# Mutating a minibinder against an acyl-ACP thioesterase

The starting design is a 68-residue minibinder that lays its second and third helices against an acyl-ACP thioesterase from Eubacteriales. All structures and binding outcomes here are model predictions, not measurements.

Target sequence: MYSIKERVRYSETDKTGHLTLTGIVNYFQDCSNFQSEELGVGMKFLNERHHGWILSAWQIIVERYPKLCEEIEVGTWPTAFNGLYGTRNFVMNDKHGKCVAYANSIWVFMDTERKRPAKPSKEDIEKYETEPELQMEYAPRKIALPETWEEKEPFSVQKSDIDTNGHVNNSRYVQMALEVADENMAVVQIRVEYKKSALYGDKIFPKMHSEERKVTVKLCDAEDKTFAVVELTGEEK

Starting binder: DFDLDDYDLSDRVRRVVSDLLDALERDGGPETVDAIEDYVRENADEADSDEDEFIANVYFLVEWFSDD

This is the structural model for those sequences.
Amino acid sequence: MYSIKERVRYSETDKTGHLTLTGIVNYFQDCSNFQSEELGVGMKFLNERHHGWILSAWQIIVERYPKLCEEIEVGTWPTAFNGLYGTRNFVMNDKHGKCVAYANSIWVFMDTERKRPAKPSKEDIEKYETEPELQMEYAPRKIALPETWEEKEPFSVQKSDIDTNGHVNNSRYVQMALEVADENMAVVQIRVEYKKSALYGDKIFPKMHSEERKVTVKLCDAEDKTFAVVELTGEEK
Amino acid sequence: DFDLDDYDLSDRVRRVVSDLLDALERDGGPETVDAIEDYVRENADEADSDEDEFIANVYFLVEWFSDD
Repeated sequence: MYSIKERVRYSETDKTGHLTLTGIVNYFQDCSNFQSEELGVGMKFLNERHHGWILSAWQIIVERYPKLCEEIEVGTWPTAFNGLYGTRNFVMNDKHGKCVAYANSIWVFMDTERKRPAKPSKEDIEKYETEPELQMEYAPRKIALPETWEEKEPFSVQKSDIDTNGHVNNSRYVQMALEVADENMAVVQIRVEYKKSALYGDKIFPKMHSEERKVTVKLCDAEDKTFAVVELTGEEK
Repeated sequence: DFDLDDYDLSDRVRRVVSDLLDALERDGGPETVDAIEDYVRENADEADSDEDEFIANVYFLVEWFSDD
């Protein structure tokens, strides 16, 4: 397991003094990027070959949200390479080694010239060592959609949403969905399905469906095509 | 011009790919068709070593370009 030791920062907490769900996503994304860079198969290596990994889905389970200044360890490992796509697990542990959050993710290998999925070469994946997957209940990549929606107020992609790839950062879709939901529930699981990238100046037309324990948010363009689907699951009452 | 018969594929793989390409022509999926054709061009030589994976990846391409 590749891992990094961190301390929850002031900028990563909310009004309750705890690491946010978006903060957990950011820690996981950074850990994965750090491993790939250390192995020499990171962004520069892939870009020079006209390749890239696109995050297709998250499933994140949160046992506890760490506090401001809490020491944490974030770990990650690939679990499989299945032709056009691969799977990767994540853990976040407290300083005593107790798991506070864990995840599965699905990644698609892309030919960036032809803008379609491709099978990675031996050179793209040989430096990785796969490890056994976590014992968890795995959800499919596609999120089952409700039949009815509440339309929510549209908003525009901001400059601050854009990352080094010129697209909306994958964690920003989580933050957008949390704002749209405006639910006062303790989220214990989030699932995300990424469909297409949004750009600066795009207008987002959110839709929401709320159940007792589950909120589904669909982030759409003006033609009702989906950027991302976010499913938030709360604690049982 | 793409011709599936130019590739040394098993009857099983050939039938799956052929049926999908035919369906996509009726449903207007030109980007999906191009992607499947390229996948066959690039990976047909390895199809015999893992036919289930080859077929699974062809279906993945169909899903990738599909709408909700």

The binder's helix 3 sets F60, L61 and W64 on a patch formed by target L84, Y85, V108, M110 and P117. Around it, acidic binder residues pair with target R114, R116, K119, R141, K195 and K225. Each variant is built from and compared with the incumbent, the best design so far.

## A35E

Problem: How does glutamate fare at binder position 35, in helix 2?

Solution: The modelled interface deteriorates sharply. A35 rests against target R116, so a salt bridge might seem possible, but the variant cannot be placed reliably. The spot may not accommodate a long, charged side chain.

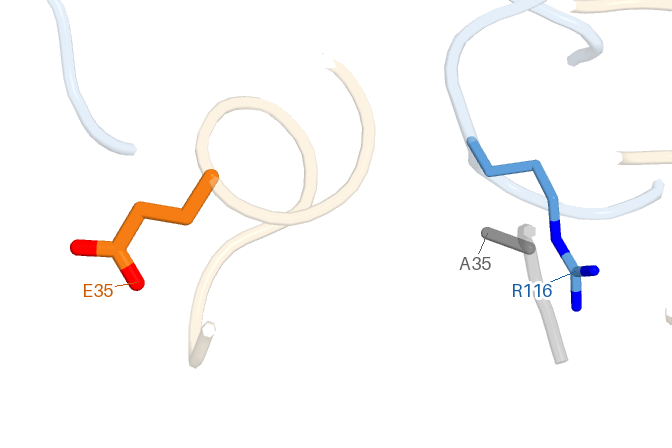
A35E, overlaid on the earlier pose near target R116, with the old side chain gray, the new one orange and target residues blue. These views use one predicted model apiece and draw its polar contacts as dashes; the description keeps to bonds found in a majority of the models.

## E63V

Problem: What follows when valine replaces binder E63 in helix 3?

Solution: The variant is predicted to bind more weakly. E63 forms a salt bridge with target R141 and lies against K142, whereas valine only grazes R141. Its lack of a polar group probably matters here.

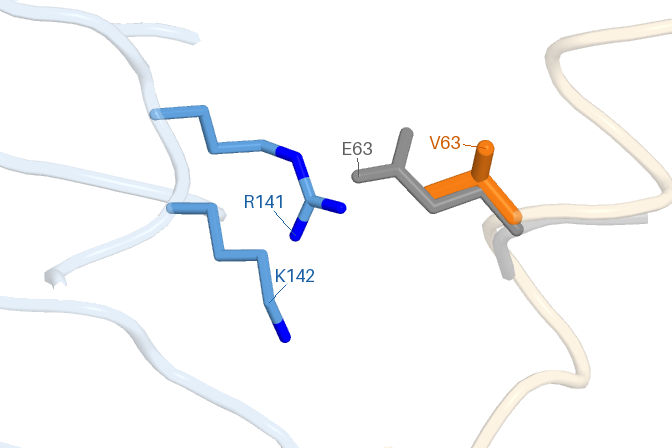
E63V with target R141 and K142.

## D67E

Problem: Does lengthening the acid in the binder's tail matter?

Solution: The prediction hardly moves. Both side chains form a salt bridge with target K225, whose flexibility may accommodate either length.

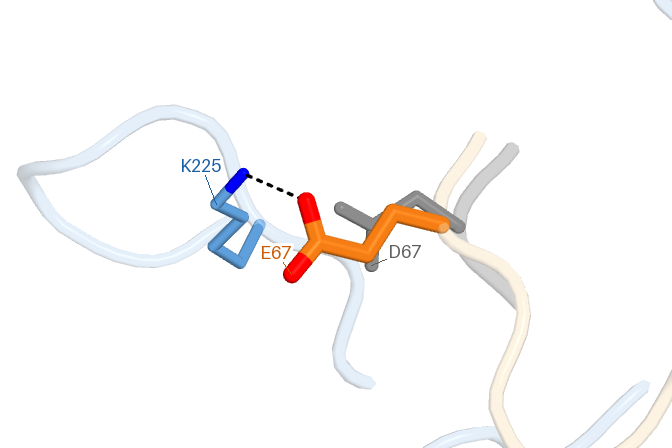
D67E with target K225.

## F60H

Problem: How does histidine compare with phenylalanine in the middle of the binder's helix 3?

Solution: It scores below the incumbent. H60 keeps target L84 and Y85 but loses V108 and P117, while binder Y39 loses L84. A smaller, more polar ring probably suits this hydrophobic patch less well.

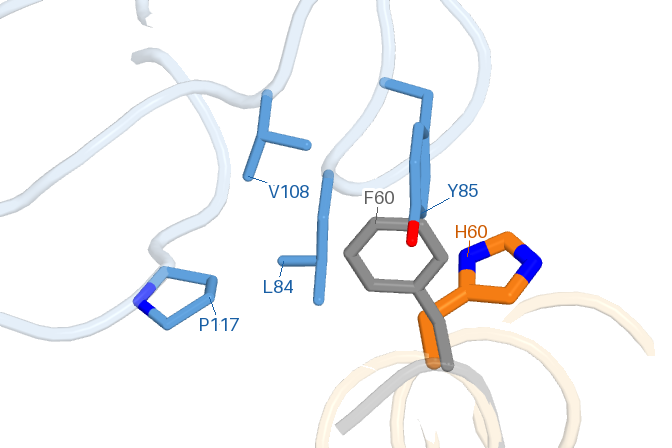
F60H with target L84, Y85, V108 and P117.

## E63S

Problem: What does serine do at binder position 63?

Solution: The variant is about level with the incumbent. The salt bridge gives way to side-chain and backbone hydrogen bonds with target R141. Set beside valine, this suggests that polar contact matters more here than charge.

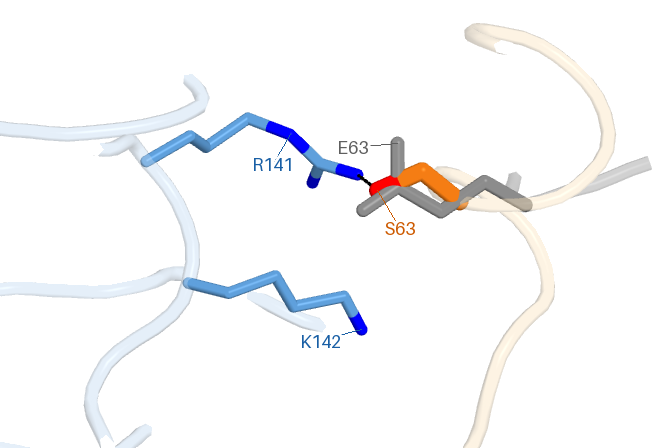
E63S with target R141 and K142.

## E46L

Problem: What happens when leucine replaces binder E46 in helix 2?

Solution: Predicted binding is essentially unchanged. Leucine gives up the salt bridge and only brushes target K119, so that pairing appears dispensable.

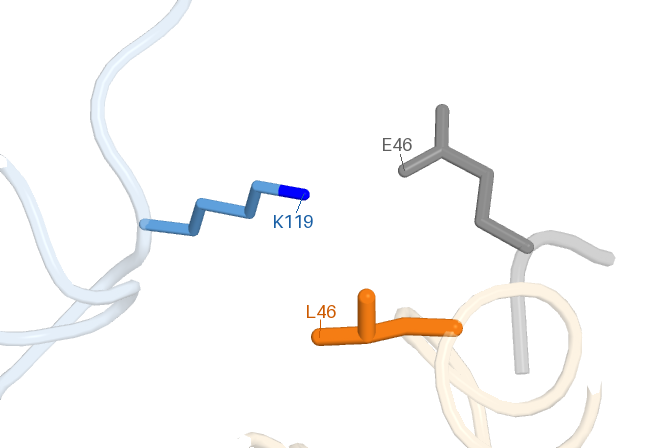
E46L with target K119.

## L61M

Problem: How does methionine serve at binder position 61, in helix 3?

Solution: A weaker binder is expected. Both residues contact target L84 and P117, but binder N57 loses its hydrogen bond to the L84 backbone. That loss may outweigh a new salt bridge between binder D68 and target K142.

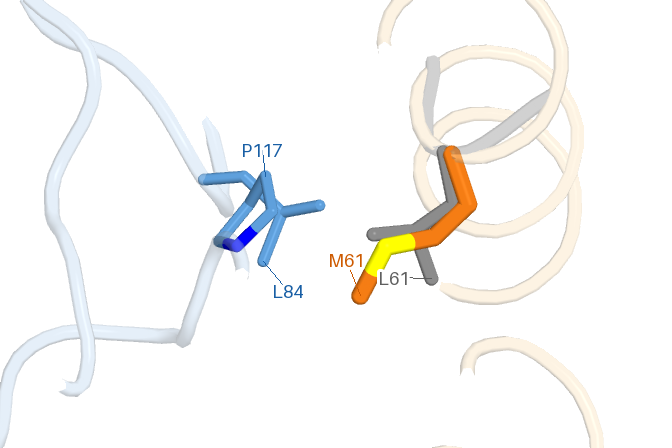
L61M with target L84 and P117.

## Y39F

Problem: What comes of removing the hydroxyl from binder Y39 in helix 2?

Solution: The modelled interface improves, and Y39F is carried forward. Either ring lies against target L84, and binder F60 now also reaches target R141. A wholly nonpolar ring may be a better neighbour for leucine.

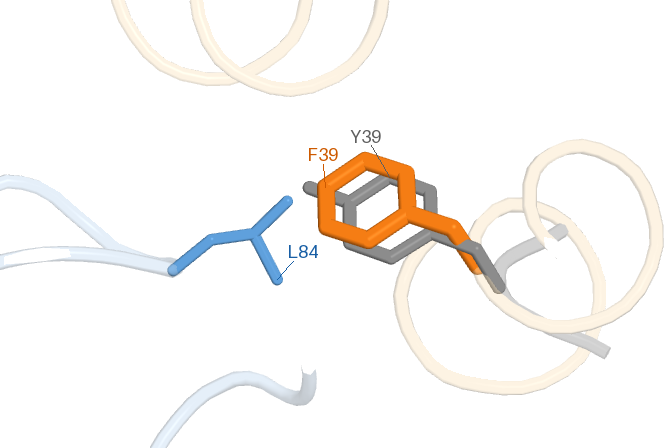
Y39F with target L84.

## A56E

Problem: What does glutamate do at binder position 56, in helix 3?

Solution: It makes little predicted difference, and the incumbent stays. Alanine has no consistent target contact, while glutamate hydrogen-bonds to target Y85. The cost of shedding water from the acid may offset that bond.

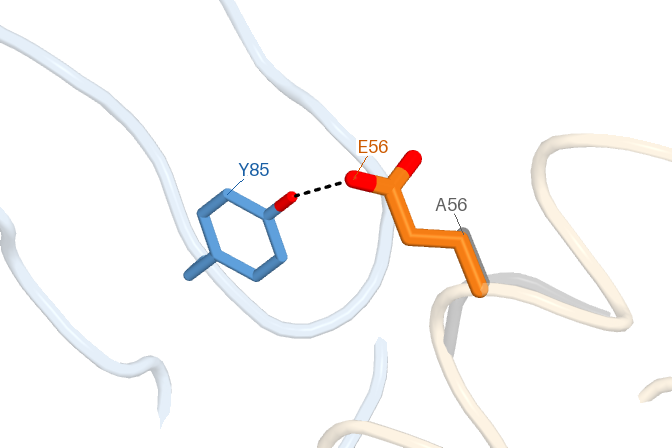
A56E with target Y85.

## F60W

Problem: How does a larger ring fare at binder position 60?

Solution: Predicted binding weakens. Tryptophan keeps target Y85, V108 and R141 but trades L84 for P117. With histidine also scoring lower, phenylalanine seems the best fit of these rings in size and polarity.

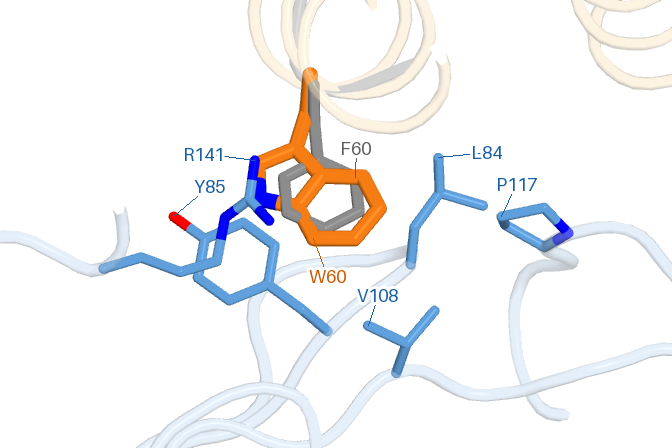
F60W with target L84, Y85, V108, P117 and R141.

## A35V, A56E, E63W and F65Y

Problem: What is the joint effect of these mutations across the binder's helices 2 and 3?

Solution: The variant is predicted to bind more tightly and becomes the incumbent. Binder W63 gives up the salt bridge to target R141 but spreads over target S56, A57, R141, K142 and E193. It hydrogen-bonds to E193 and makes a backbone hydrogen bond with target K195.

Binder E56 now pairs with R141, while lying against and hydrogen-bonding to target Y85. Binder V35 firms up what had become a marginal contact with target R116, and Y65, like F65, touches target P117. Binder F60 exchanges target L84 for I106. No single mutation can take the credit, and A56E alone was neutral.

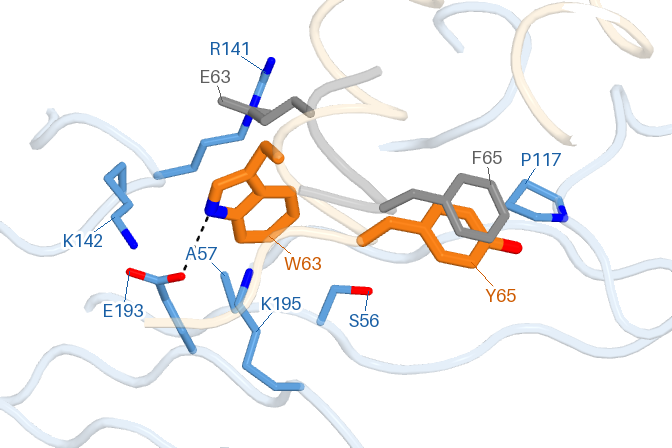
E63W and F65Y with target S56, A57, P117, R141, K142, E193 and K195.

## D38H, E53R, E56D and F60E

Problem: How does the binder respond to this rearrangement of charge on helices 2 and 3?

Solution: It scores far below the incumbent, with no dependable pose. In the incumbent, binder D38, E53 and E56 pair with target R116, K119 and R141, respectively. The mutations remove, reverse and shorten those acids, and put a charge on the hydrophobic patch under binder F60. Any of these could contribute.

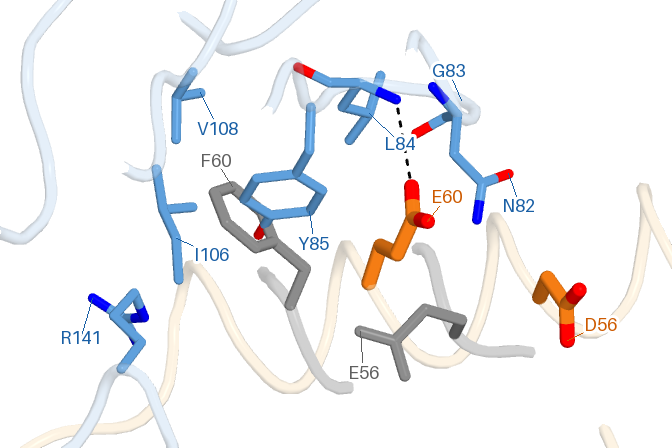
F60E and E56D with target N82, G83, L84, Y85, I106, V108 and R141.

## E53Q

Problem: What happens when binder E53 in helix 3 becomes a neutral amide?

Solution: The modelled interface deteriorates. Glutamine keeps target N82 but loses G83 and the salt bridge to K119. As with L61M, binder N57 also loses its bond to the target L84 backbone, which may be the more important change.

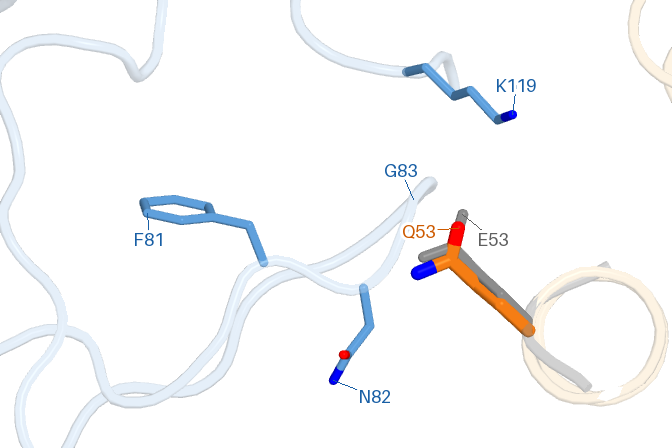
E53Q with target F81, N82, G83 and K119.

## W64L

Problem: How does leucine compare with tryptophan at binder position 64, late in helix 3?

Solution: The variant is expected to be a stronger binder, and W64L is kept. Tryptophan in the incumbent contacts target I54, S56 and V108, while leucine retains only V108. Binder E53 gains a hydrogen bond to the target G83 backbone, so less bulk may let the helix settle better.

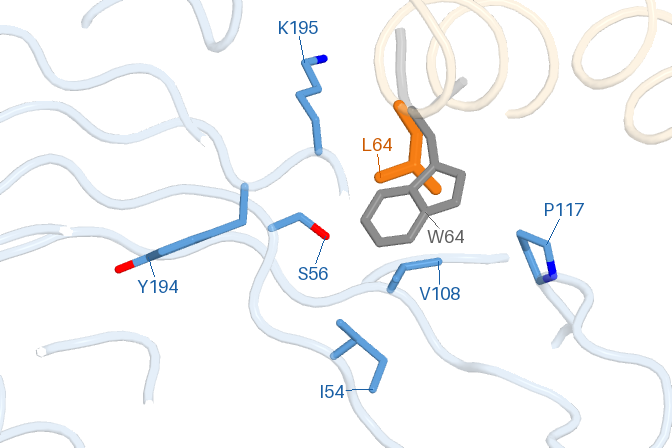
W64L with target I54, S56, V108, P117, Y194 and K195.

## E53Q with L64 in place

Problem: What does glutamine at binder position 53 do in the new incumbent?

Solution: This time the prediction holds steady. Q53 lacks glutamate's bonds to target K119 and the G83 backbone but stays against N82 and G83. Binder N57 loses its bond to the target N82 backbone while keeping the one to L84. The earlier penalty therefore seems to reflect more than lost charge.

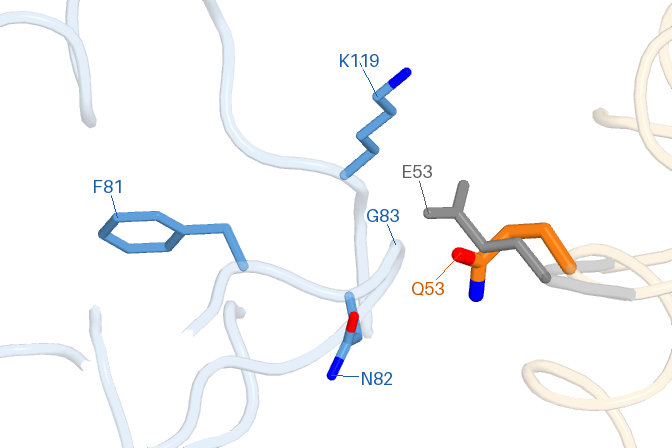
E53Q with target F81, N82, G83 and K119.

## N43L

Problem: What follows from placing leucine at binder position 43, in helix 2?

Solution: The variant scores about the same. Both residues lie against target K119, and binder E53 loses its salt bridge to that lysine at no evident cost.

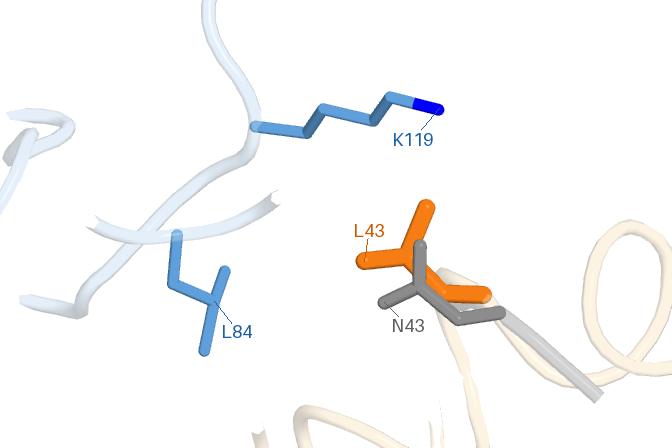
N43L with target L84 and K119.

## E46S, E56M, L64Y and D67E

Problem: How do these mutations in the binder's helices and tail fare together?

Solution: Much weaker binding is predicted. Binder S46 loses the salt bridge to target K119, and M56 leaves target Y85 and R141 for N82. Binder Y64 adds target S56 and M110 to its V108 contact, while E67 only skims target K225 and T226, losing aspartate's hydrogen bonds to T226. Elsewhere, binder E53 loses its bond to the target G83 backbone and F60 loses target I106. Lost polar anchors and renewed bulk at position 64 are plausible causes, but cannot be separated.

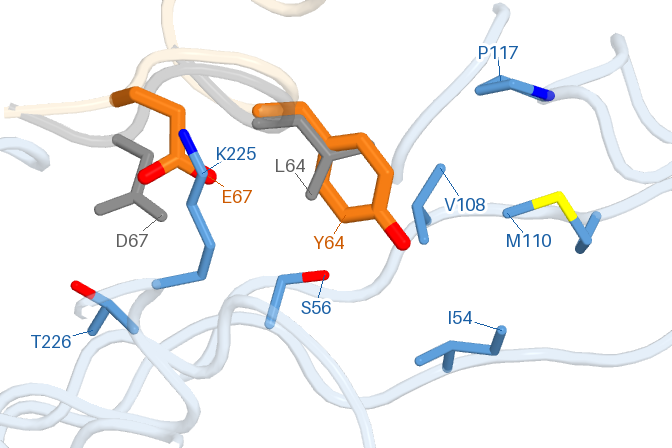
L64Y and D67E with target I54, S56, V108, M110, P117, K225 and T226.

## What this target wants

The best design carries A35V, Y39F, A56E, E63W, W64L and F65Y. It scores far above the start and has a confidently predicted interface.

Final binder: DFDLDDYDLSDRVRRVVSDLLDALERDGGPETVDVIEDFVRENADEADSDEDEFIENVYFLVWLYSDD

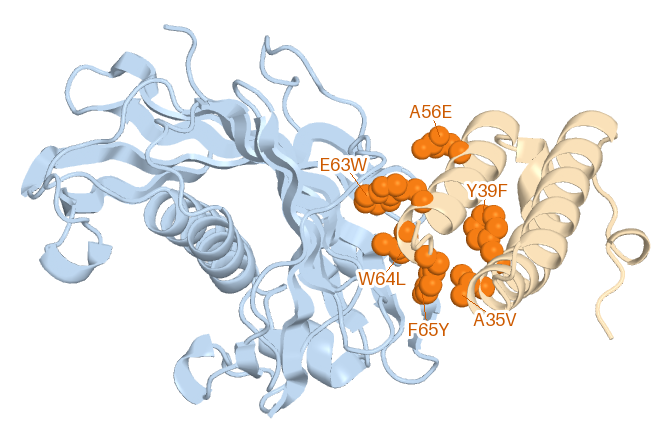
The final complex, with the target pale blue, the binder pale orange and side chains that differ from the start as orange spheres.

The predictions favor a hydrophobic centre of well-matched size: binder F60 over target Y85, I106 and V108, binder L64 on V108, and binder F39 and L61 against target L84. Binder N57's hydrogen bond to the L84 backbone also appears worth preserving.

At the rim, they favor a binder residue 63 that can hydrogen-bond. Tryptophan there, glutamate at 56 facing target Y85 and R141, valine at 35 and tyrosine at 65 are supported as a set. Binder D38, E42 and D68 complement basic target residues, though none is tested alone, and salt bridges to target K119 seem optional.

On the binder, the predictions argue against glutamate at 35, histidine or tryptophan at 60, methionine at 61, valine at 63, a return to tryptophan at 64, and disturbing several polar anchors at once.